# Swapping residues in a minibinder for a Pedobacter acyl-CoA thioester hydrolase

The target is an acyl-CoA thioester hydrolase from Pedobacter.

Target sequence: MYAHETTLRVRYGETDAMGYVYHGNYAEWLEVARVELLREIGMPYTCFEELDIIMPVREMSIRYLKPAHYDELITIRTFLDQLPALRVQLRYELYNEGKELISTAQVLLVPYDRSRKRPCLPPEHFLKLLNPYFGEVVPENLLEYL

Starting minibinder: MEEEVVVAEIPVPPDGGDYFPATLRIEIDDDRAPSEDELEKRLERAADSFLKVLGWSRSNSTVEIRIRKVKQ

This is the structural model for those sequences.
């Protein structure tokens, strides 16, 4: 599996009058975590754009378990539990400073080849960067034997 | 006890050649709401924020909101 961790501090503008984070502000937090995960892997969204591949979100879910508060540090752990293929599944765990789980989320992405106008596998380079975290690779050198 | 949720579907971008249902699910274990109606309004506004970040319109998205009332 691949795991990534992002930490952010809750800002005043993200909270209501009682200092609780508005539920909708989690949307940007999850996007930041996803963008930074791709950057850490070594293939940020700009690299996908150069290949004319987009990553539309098909499904998203979030469950709020406990509130977050103004000026807390929030830790977001983002996971790829399976090697991406025609679908890319991200799993999120959000923690407060007390290391309590405050929220969980999931995002399902479908890589899409704009020039061919169809869903596609993730770029080969992306899969090669991830392979050490998931075990067996579909080897390019197998094609050389055939 | 759990509340019922509303589900609807939208098409995904037409450039794909295929349309997918696009779905947003929001679930909450929250006992700080002044009323169930007020909590639902807050979650509807939250859904709008998620749809904006995703680039989806309300009319083109399946949105499911579930409020868990298991307290104490």
């Amino acid at each position: 599996m691949y795991a990534h961790e992002t930490t952010l501090r809750v800002r005043y503008g993200e909270t209501d009058a009682m200092g609780y984070v508005y539920h909708g502000n989690y949307a940007e937090w999850l996007e930041v975590a996803r963008v930074e995960l791709l950057r850490e892997i070594g293939m940020p969204y700009t690299c996908f754009e150069e290949l004319d591949i987009i990553m539309p979100v098909r499904e998203m879910s979030i469950r709020y378990l406990k509130p977050a508060h103004y000026d807390e540090l929030i830790t977001i752990r983002t996971f790829l539990d399976q090697l991406p293929a025609l679908r890319v599944q991200l799993r999120y765990e959000l923690y407060n400073e007390g290391k309590e789980l405050i929220s969980t989320a999931q995002v399902l992405l479908v890589p899409y080849d704009r020039s061919r106008k169809r869903p596609c596998l993730p770029p080969e380079h992306f899969l090669k960067l991830l392979n050490p975290y998931f075990g067996e690779v579909v080897p390019e050198n197998l094609l050389e034997y055939l | 006890m759990e509340e019922e949720v509303v589900v609807a579907e939208i098409p995904v971008p037409p450039d794909g050649g295929d349309y997918f249902p696009a779905t947003l699910r929001i679930e909450i274990d929250d006992d700080r709401a002044p009323s169930e109606d007020e909590l639902e309004k807050r979650l509807e506004r939250a859904a709008d924020s998620f749809l904006k970040v995703l680039g989806w319109s309300r009319s083109n998205s399946t949105v499911e909101i579930r409020i868990r009332k298991v307290k104490q």

All structures and outcomes here are computed predictions, and none has been tested by experiment.

## E27D

Binder E27, on strand 2, forms backbone hydrogen bonds with target I62 and Y64 and rests against target R63. Does E27D damage the interface?

Yes, predicted binding suffers, and the starting design remains the running best. The variant has no reliable placement on the target. Aspartate keeps the charge but may be too short to lie along R63.

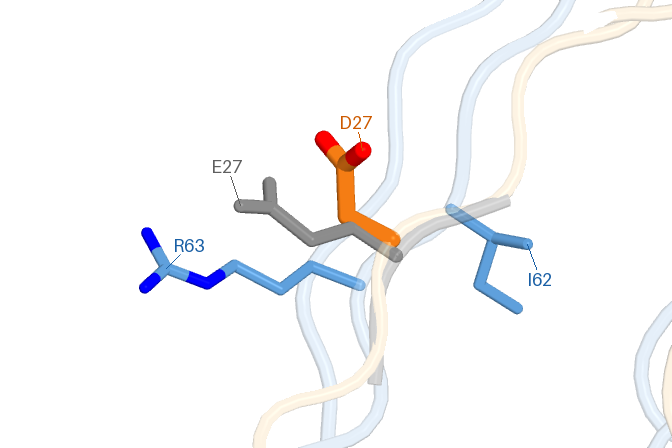
E27D near target I62 and R63, with the old side chain gray, the new one orange and target residues blue. Here and below, any dashes link polar atoms that lie close in one sampled model; the text follows the consensus of the predictions, so the two can differ.

## T23I

Binder T23, on the same strand, pairs its backbone with target R58 and M60. Which direction does binding move with T23I?

Upward, in the prediction, making this variant the running best. Isoleucine keeps the pairing and leans on target E59, which also gains a salt bridge to binder R25. Its larger nonpolar surface plausibly suits the glutamate's carbon stem in this pose.

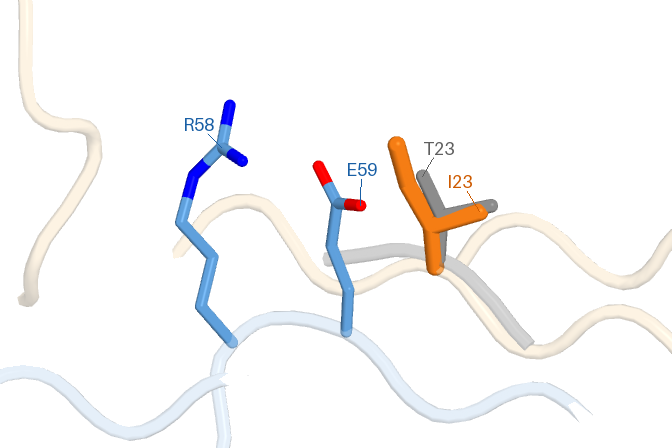
T23I beside target R58 and E59.

## D29W

Toward the end of strand 2, binder D29 makes a salt bridge with target R63, a backbone hydrogen bond with Y64 and a contact with L65. What does D29W do to affinity?

It lowers predicted affinity, so the swap is dropped. No dependable bound structure emerges, perhaps because the bulky indole is hard to accommodate here.

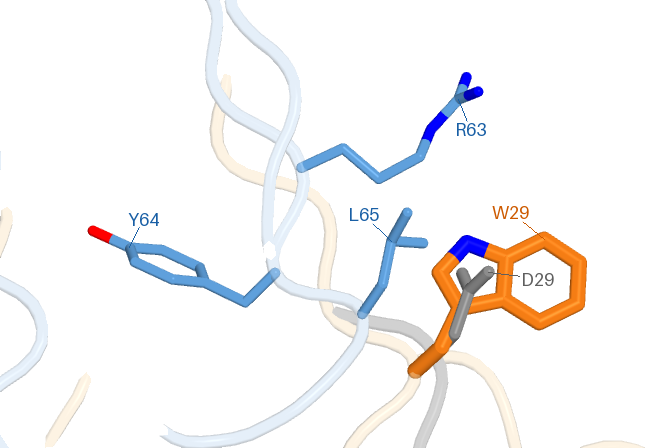
D29W with target R63, Y64 and L65.

## P13R and D29P

Binder P13, on strand 1, grazes target Y112, while binder D29 engages target R63, Y64 and L65. Do P13R and D29P together harm the interface?

No, predicted binding improves greatly, and both swaps enter the running best. R13 has no stable target partner, and P29 only brushes Y64. The binder shifts, bringing its F20, A22 and L24 against target V110, R58 and I62 respectively, while its I26, A46 and S49 ease off target I62, H23 and G24. The new seating may explain the gain, but neither swap can be credited alone.

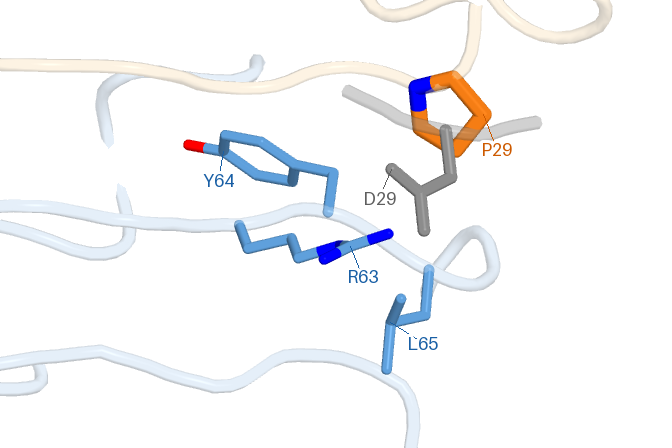
D29P with target R63, Y64 and L65.

## I23T

Binder I23 pairs with the backbone of target R58 and M60 and touches E59. Which way does binding move when I23T restores the original residue?

Nowhere much; predicted binding stays about flat, and I23 is retained. Threonine keeps the pairing without the E59 contact. Binder F20 gains target P56, and binder P34 loses target H23. Isoleucine's earlier advantage seems to depend on the pose.

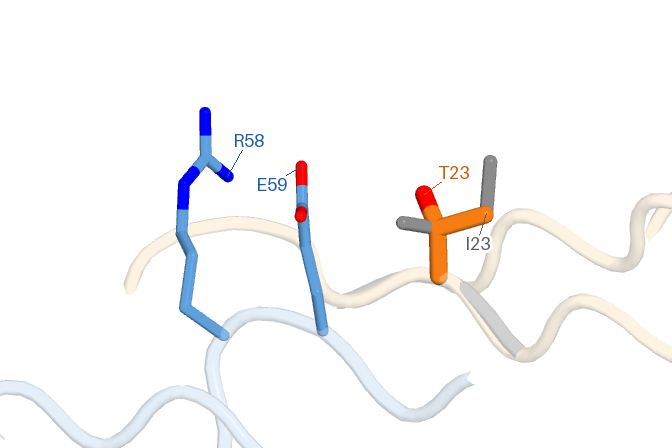
I23T beside target R58 and E59.

## I23L and I26R

On strand 2, binder I23 lies against target E59 and binder I26 against target Y64. What do I23L and I26R do to affinity?

They lower predicted affinity sharply, and neither is kept. The variant finds no convincing pose. Both swaps remove β-branched residues, which favor strands, and arginine brings charge to a nonpolar contact; either could be responsible.

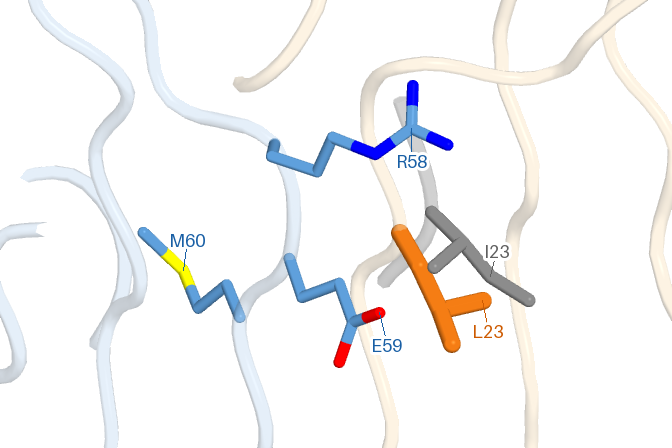
I23L, with the variant laid onto the earlier design's pose, near target R58, E59 and M60.

## R45S

Binder R45, on helix 1, rests on target Y22. Does R45S weaken the interface?

No, predicted binding holds, and the running best stays as it is. Serine hardly reaches Y22, suggesting that this contact contributes little.

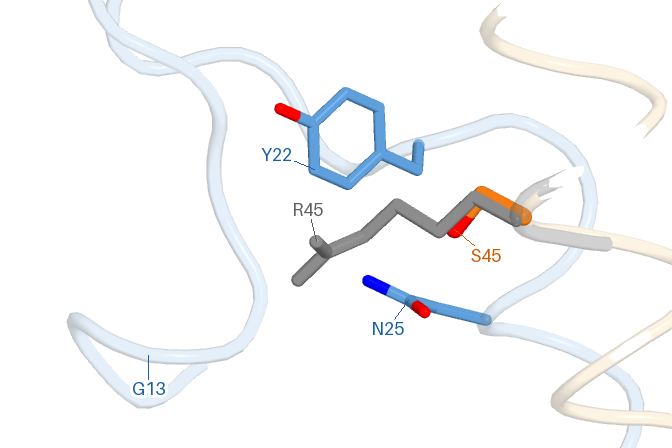
R45S near target G13, Y22 and N25.

## I23V

Binder I23 touches target E59 between its backbone bonds to R58 and M60. Where does binding go with I23V?

It stays about level in the prediction, so I23 remains. Valine preserves all these contacts, probably because it offers the same β-branched shape with just one carbon fewer.

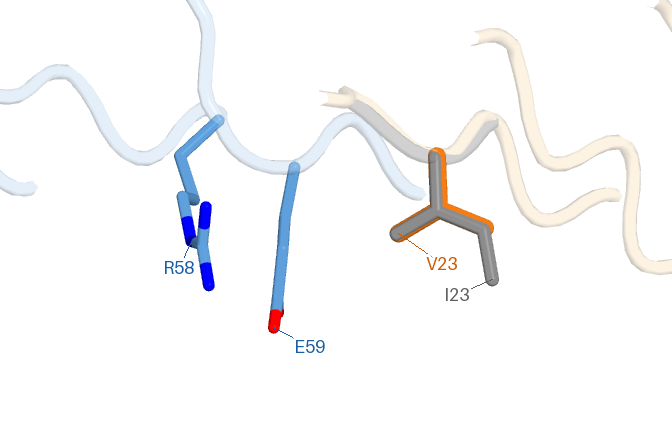
I23V beside target R58 and E59.

## A22M

Binder A22, early in strand 2, sits against target R58. What does A22M do to affinity?

It cuts predicted affinity steeply, and alanine stays. Methionine only skims target P56, V57 and R58. Binder I23 loses target E59 and binder P34 loses target H23, although binder E3 gains a salt bridge to target R63. The longer side chain likely keeps the strand from seating closely.

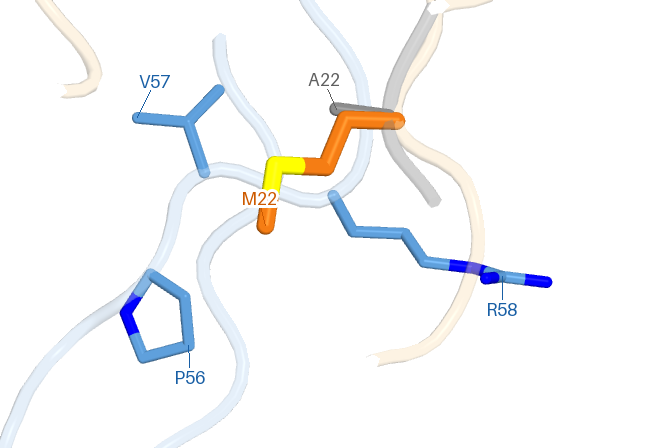
A22M with target P56, V57 and R58.

## R45K

Binder R45 reaches from the helix to target Y22. Is R45K harmful to the interface?

No, binding is expected to hold, and the running best keeps arginine. Lysine still lies on Y22, and binder F20 picks up target P56. One long, positive side chain apparently stands in for another.

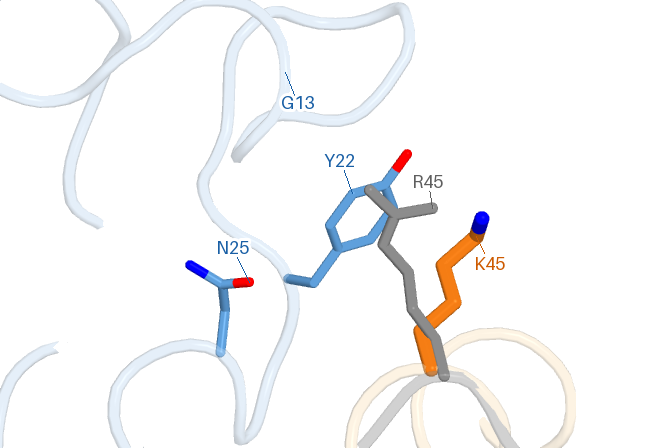
R45K near target G13, Y22 and N25.

## D18G and A22L

Binder D18, in a loop, hydrogen-bonds through its backbone to target Y112 and forms a salt bridge with target K117. Binder A22 contacts target R58. Which direction does binding take with D18G and A22L?

Far downward, by prediction, and both are discarded. No trustworthy pose remains. Glycine cannot make the salt bridge, and leucine may crowd position 22 as methionine seems to, but the effects cannot be separated.

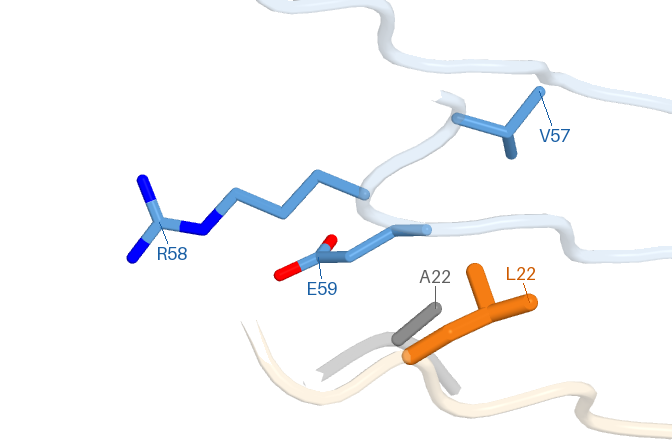
A22L with target V57, R58 and E59.

## E3D

Binder E3, in the N-terminal loop, has no lasting contact with the target. What does E3D do to affinity?

It leaves predicted affinity about unchanged and is not carried forward. Aspartate finds no steady partner either. Binder F20 gains target P56, binder P34 leaves target H23, and binder R32 loses its hydrogen bond to the backbone of target L65. These changes may be minor or may cancel.

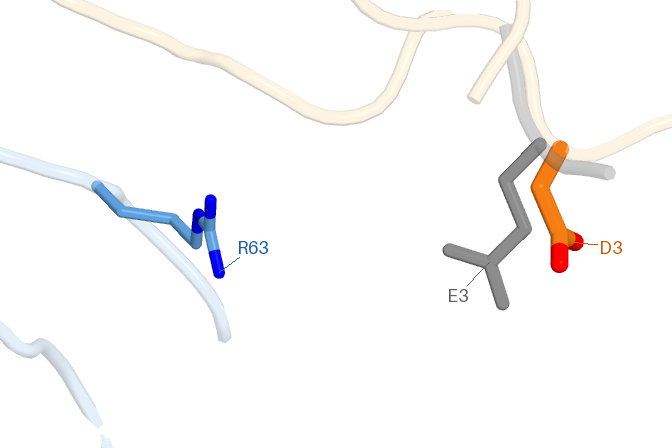
E3D with target R63.

## L24P

Binder L24, within strand 2, nestles against target M60 and I62. Does L24P damage the interface?

Yes, predicted binding suffers badly, so leucine stays. The variant cannot be placed with confidence. Proline lacks leucine's reach and an amide hydrogen, so it probably both removes hydrophobic packing and distorts the middle of the pairing strand.

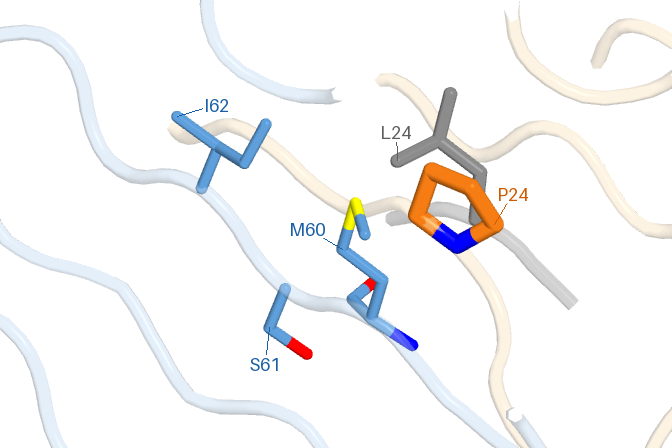
L24P, with the variant laid onto the earlier design's pose, near target M60, S61 and I62.

## F20Y and L24K

Binder F20, in the loop before strand 2, touches target R58 and V110, and binder L24 touches target M60 and I62. Which way does binding move with F20Y and L24K?

Steeply downward in the prediction, leaving the running best intact. There is no credible bound structure. Lysine's charge among hydrophobic neighbors is a likely cause, though tyrosine's added hydroxyl could contribute.

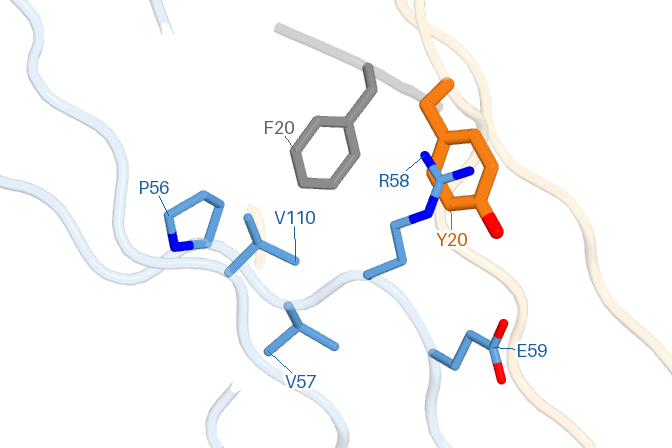
F20Y, with the variant laid onto the earlier design's pose, near target P56, V57, R58, E59 and V110.

## L43M

Binder L43, on helix 1, makes no consistent target contact. What does L43M do to affinity?

It raises predicted affinity, and this variant becomes the running best. Methionine reaches target H23, which binder P34 and R42 release. R42 now lies against target D16 and Y22, and binder S49 against target G24. The flexible, unbranched side chain may let the helix settle more fully onto the target.

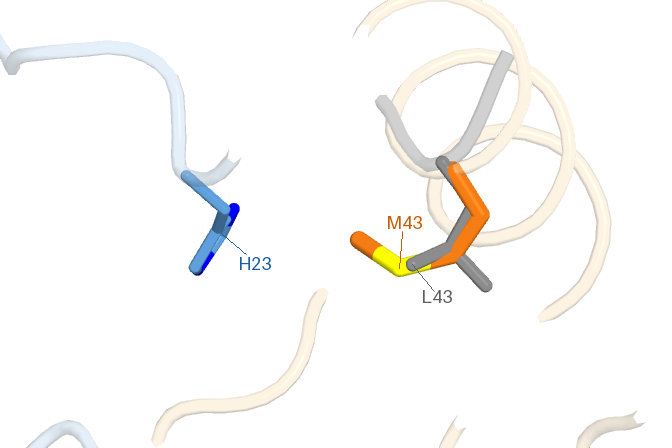
L43M beside target H23.

## I28V

Binder I28, on strand 2, also touches target H23. Does I28V hurt the interface?

Yes, modelled binding weakens, and isoleucine is kept. Valine contacts target Y64 instead, and binder R42 loses target Y22. Isoleucine's extra carbon seems necessary to span the distance to H23.

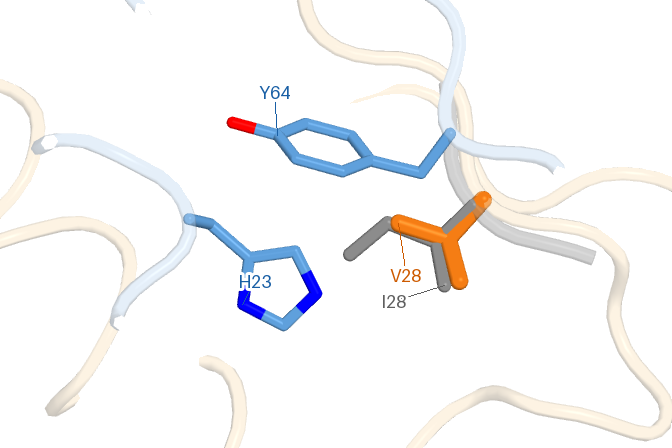
I28V with target H23 and Y64.

## A46S

Binder A46, on helix 1, lightly touches target G24. Where does binding move with A46S?

Downward, as computed, so alanine stays. Serine hydrogen-bonds to the G24 backbone, but binder R42 no longer rests on target D16. The new bond may not repay the cost of stripping water from the hydroxyl and disturbing nearby packing.

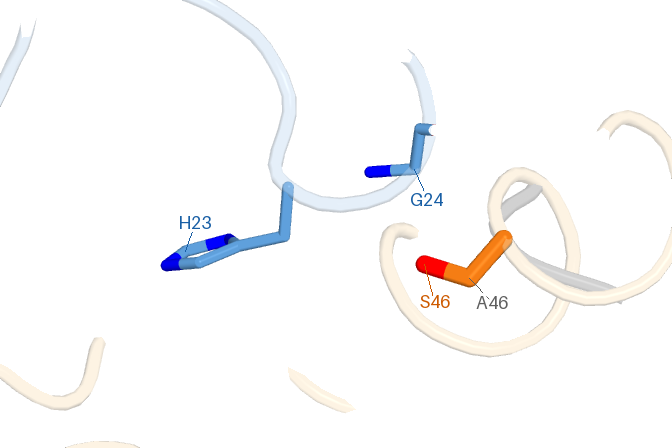
A46S near target H23 and G24.

## I26Y and R45H

Binder I26 meets target Y64 from the strand, and binder R45 meets target Y22 from the helix. What do I26Y and R45H do to affinity?

They reduce predicted affinity, and neither is adopted. Tyrosine touches target H23 and I62 and hydrogen-bonds to the H23 backbone, while histidine touches target Y22 and G24. However, binder R42 loses its packing against target D16 and Y22. The rings may displace the helix, though neither swap is tested alone.

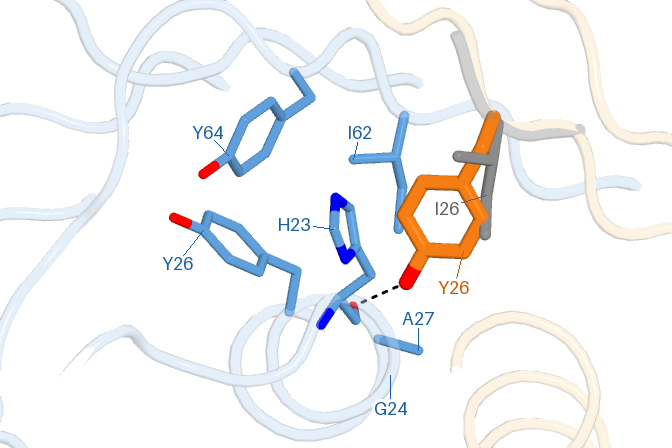
I26Y among target H23, G24, Y26, A27, I62 and Y64.

## M1E

Binder M1, at the N-terminus, has no steady target partner. Does M1E damage the interface?

No, predicted binding holds, and the running best is unchanged. Glutamate makes no steady contact either, presumably because this end lies outside the interface.

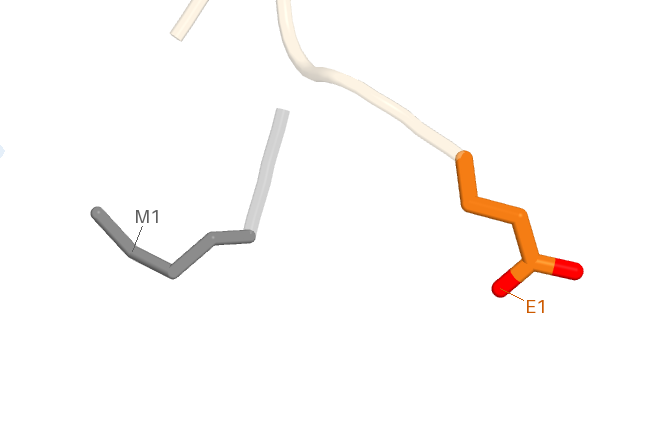
M1E, with the old binder laid onto the new pose and no target residue close enough to draw.

## P13R, T23I, D29P and L43M together

The overall best design carries these four swaps. It has a confidently modelled interface and is predicted to bind far better than the starting minibinder.

Final sequence: MEEEVVVAEIPVRPDGGDYFPAILRIEIPDDRAPSEDELEKRMERAADSFLKVLGWSRSNSTVEIRIRKVKQ

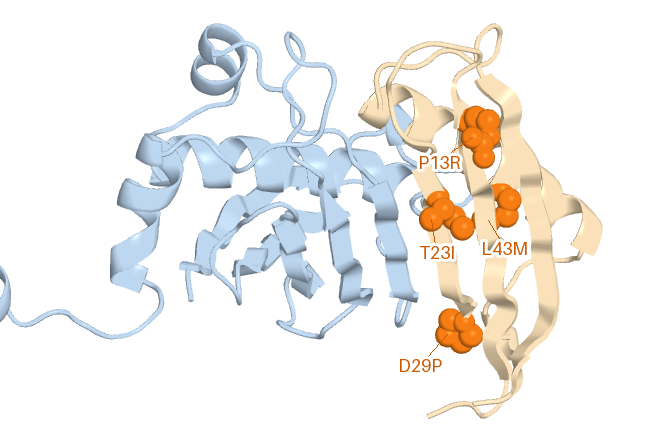
The whole final complex, with the target pale blue, the binder pale orange and side chains that differ from the start as orange spheres.

The predictions favor a binder whose strand 2 pairs, through the backbones of positions 23, 25 and 27, with target R58, M60, I62 and Y64. Along that binder strand they favor small alanine at 22, hydrophobic leucine at 24, isoleucines at 26 and 28, and glutamate at 27 to reach target R63. Position 23 accepts isoleucine, valine or threonine in the shifted pose, while proline at 29 is supported only together with arginine at 13.

In the modelled loop, binder D18 pairs with target K117, and aromatic binder Y19 and F20 cover target I54, Y112, R58 and V110. On the helix, the predictions favor methionine at 43 against target H23, alanine at 46, and binder R42 seated on target D16 and Y22. Binder F50 and L54 add hydrophobic contact around target V57, and binder K52 forms a salt bridge with target E28, though no variant probes those three. Binder positions 1, 3 and 45 tolerate the single swaps tried.

The predictions argue against bulk at binder position 22, tryptophan at 29, proline at 24, shorter side chains at 27 or 28, and serine at 46. Less certainly, since the evidence comes from paired swaps, they also disfavor positive charge at 24 or 26 and tyrosine at 26.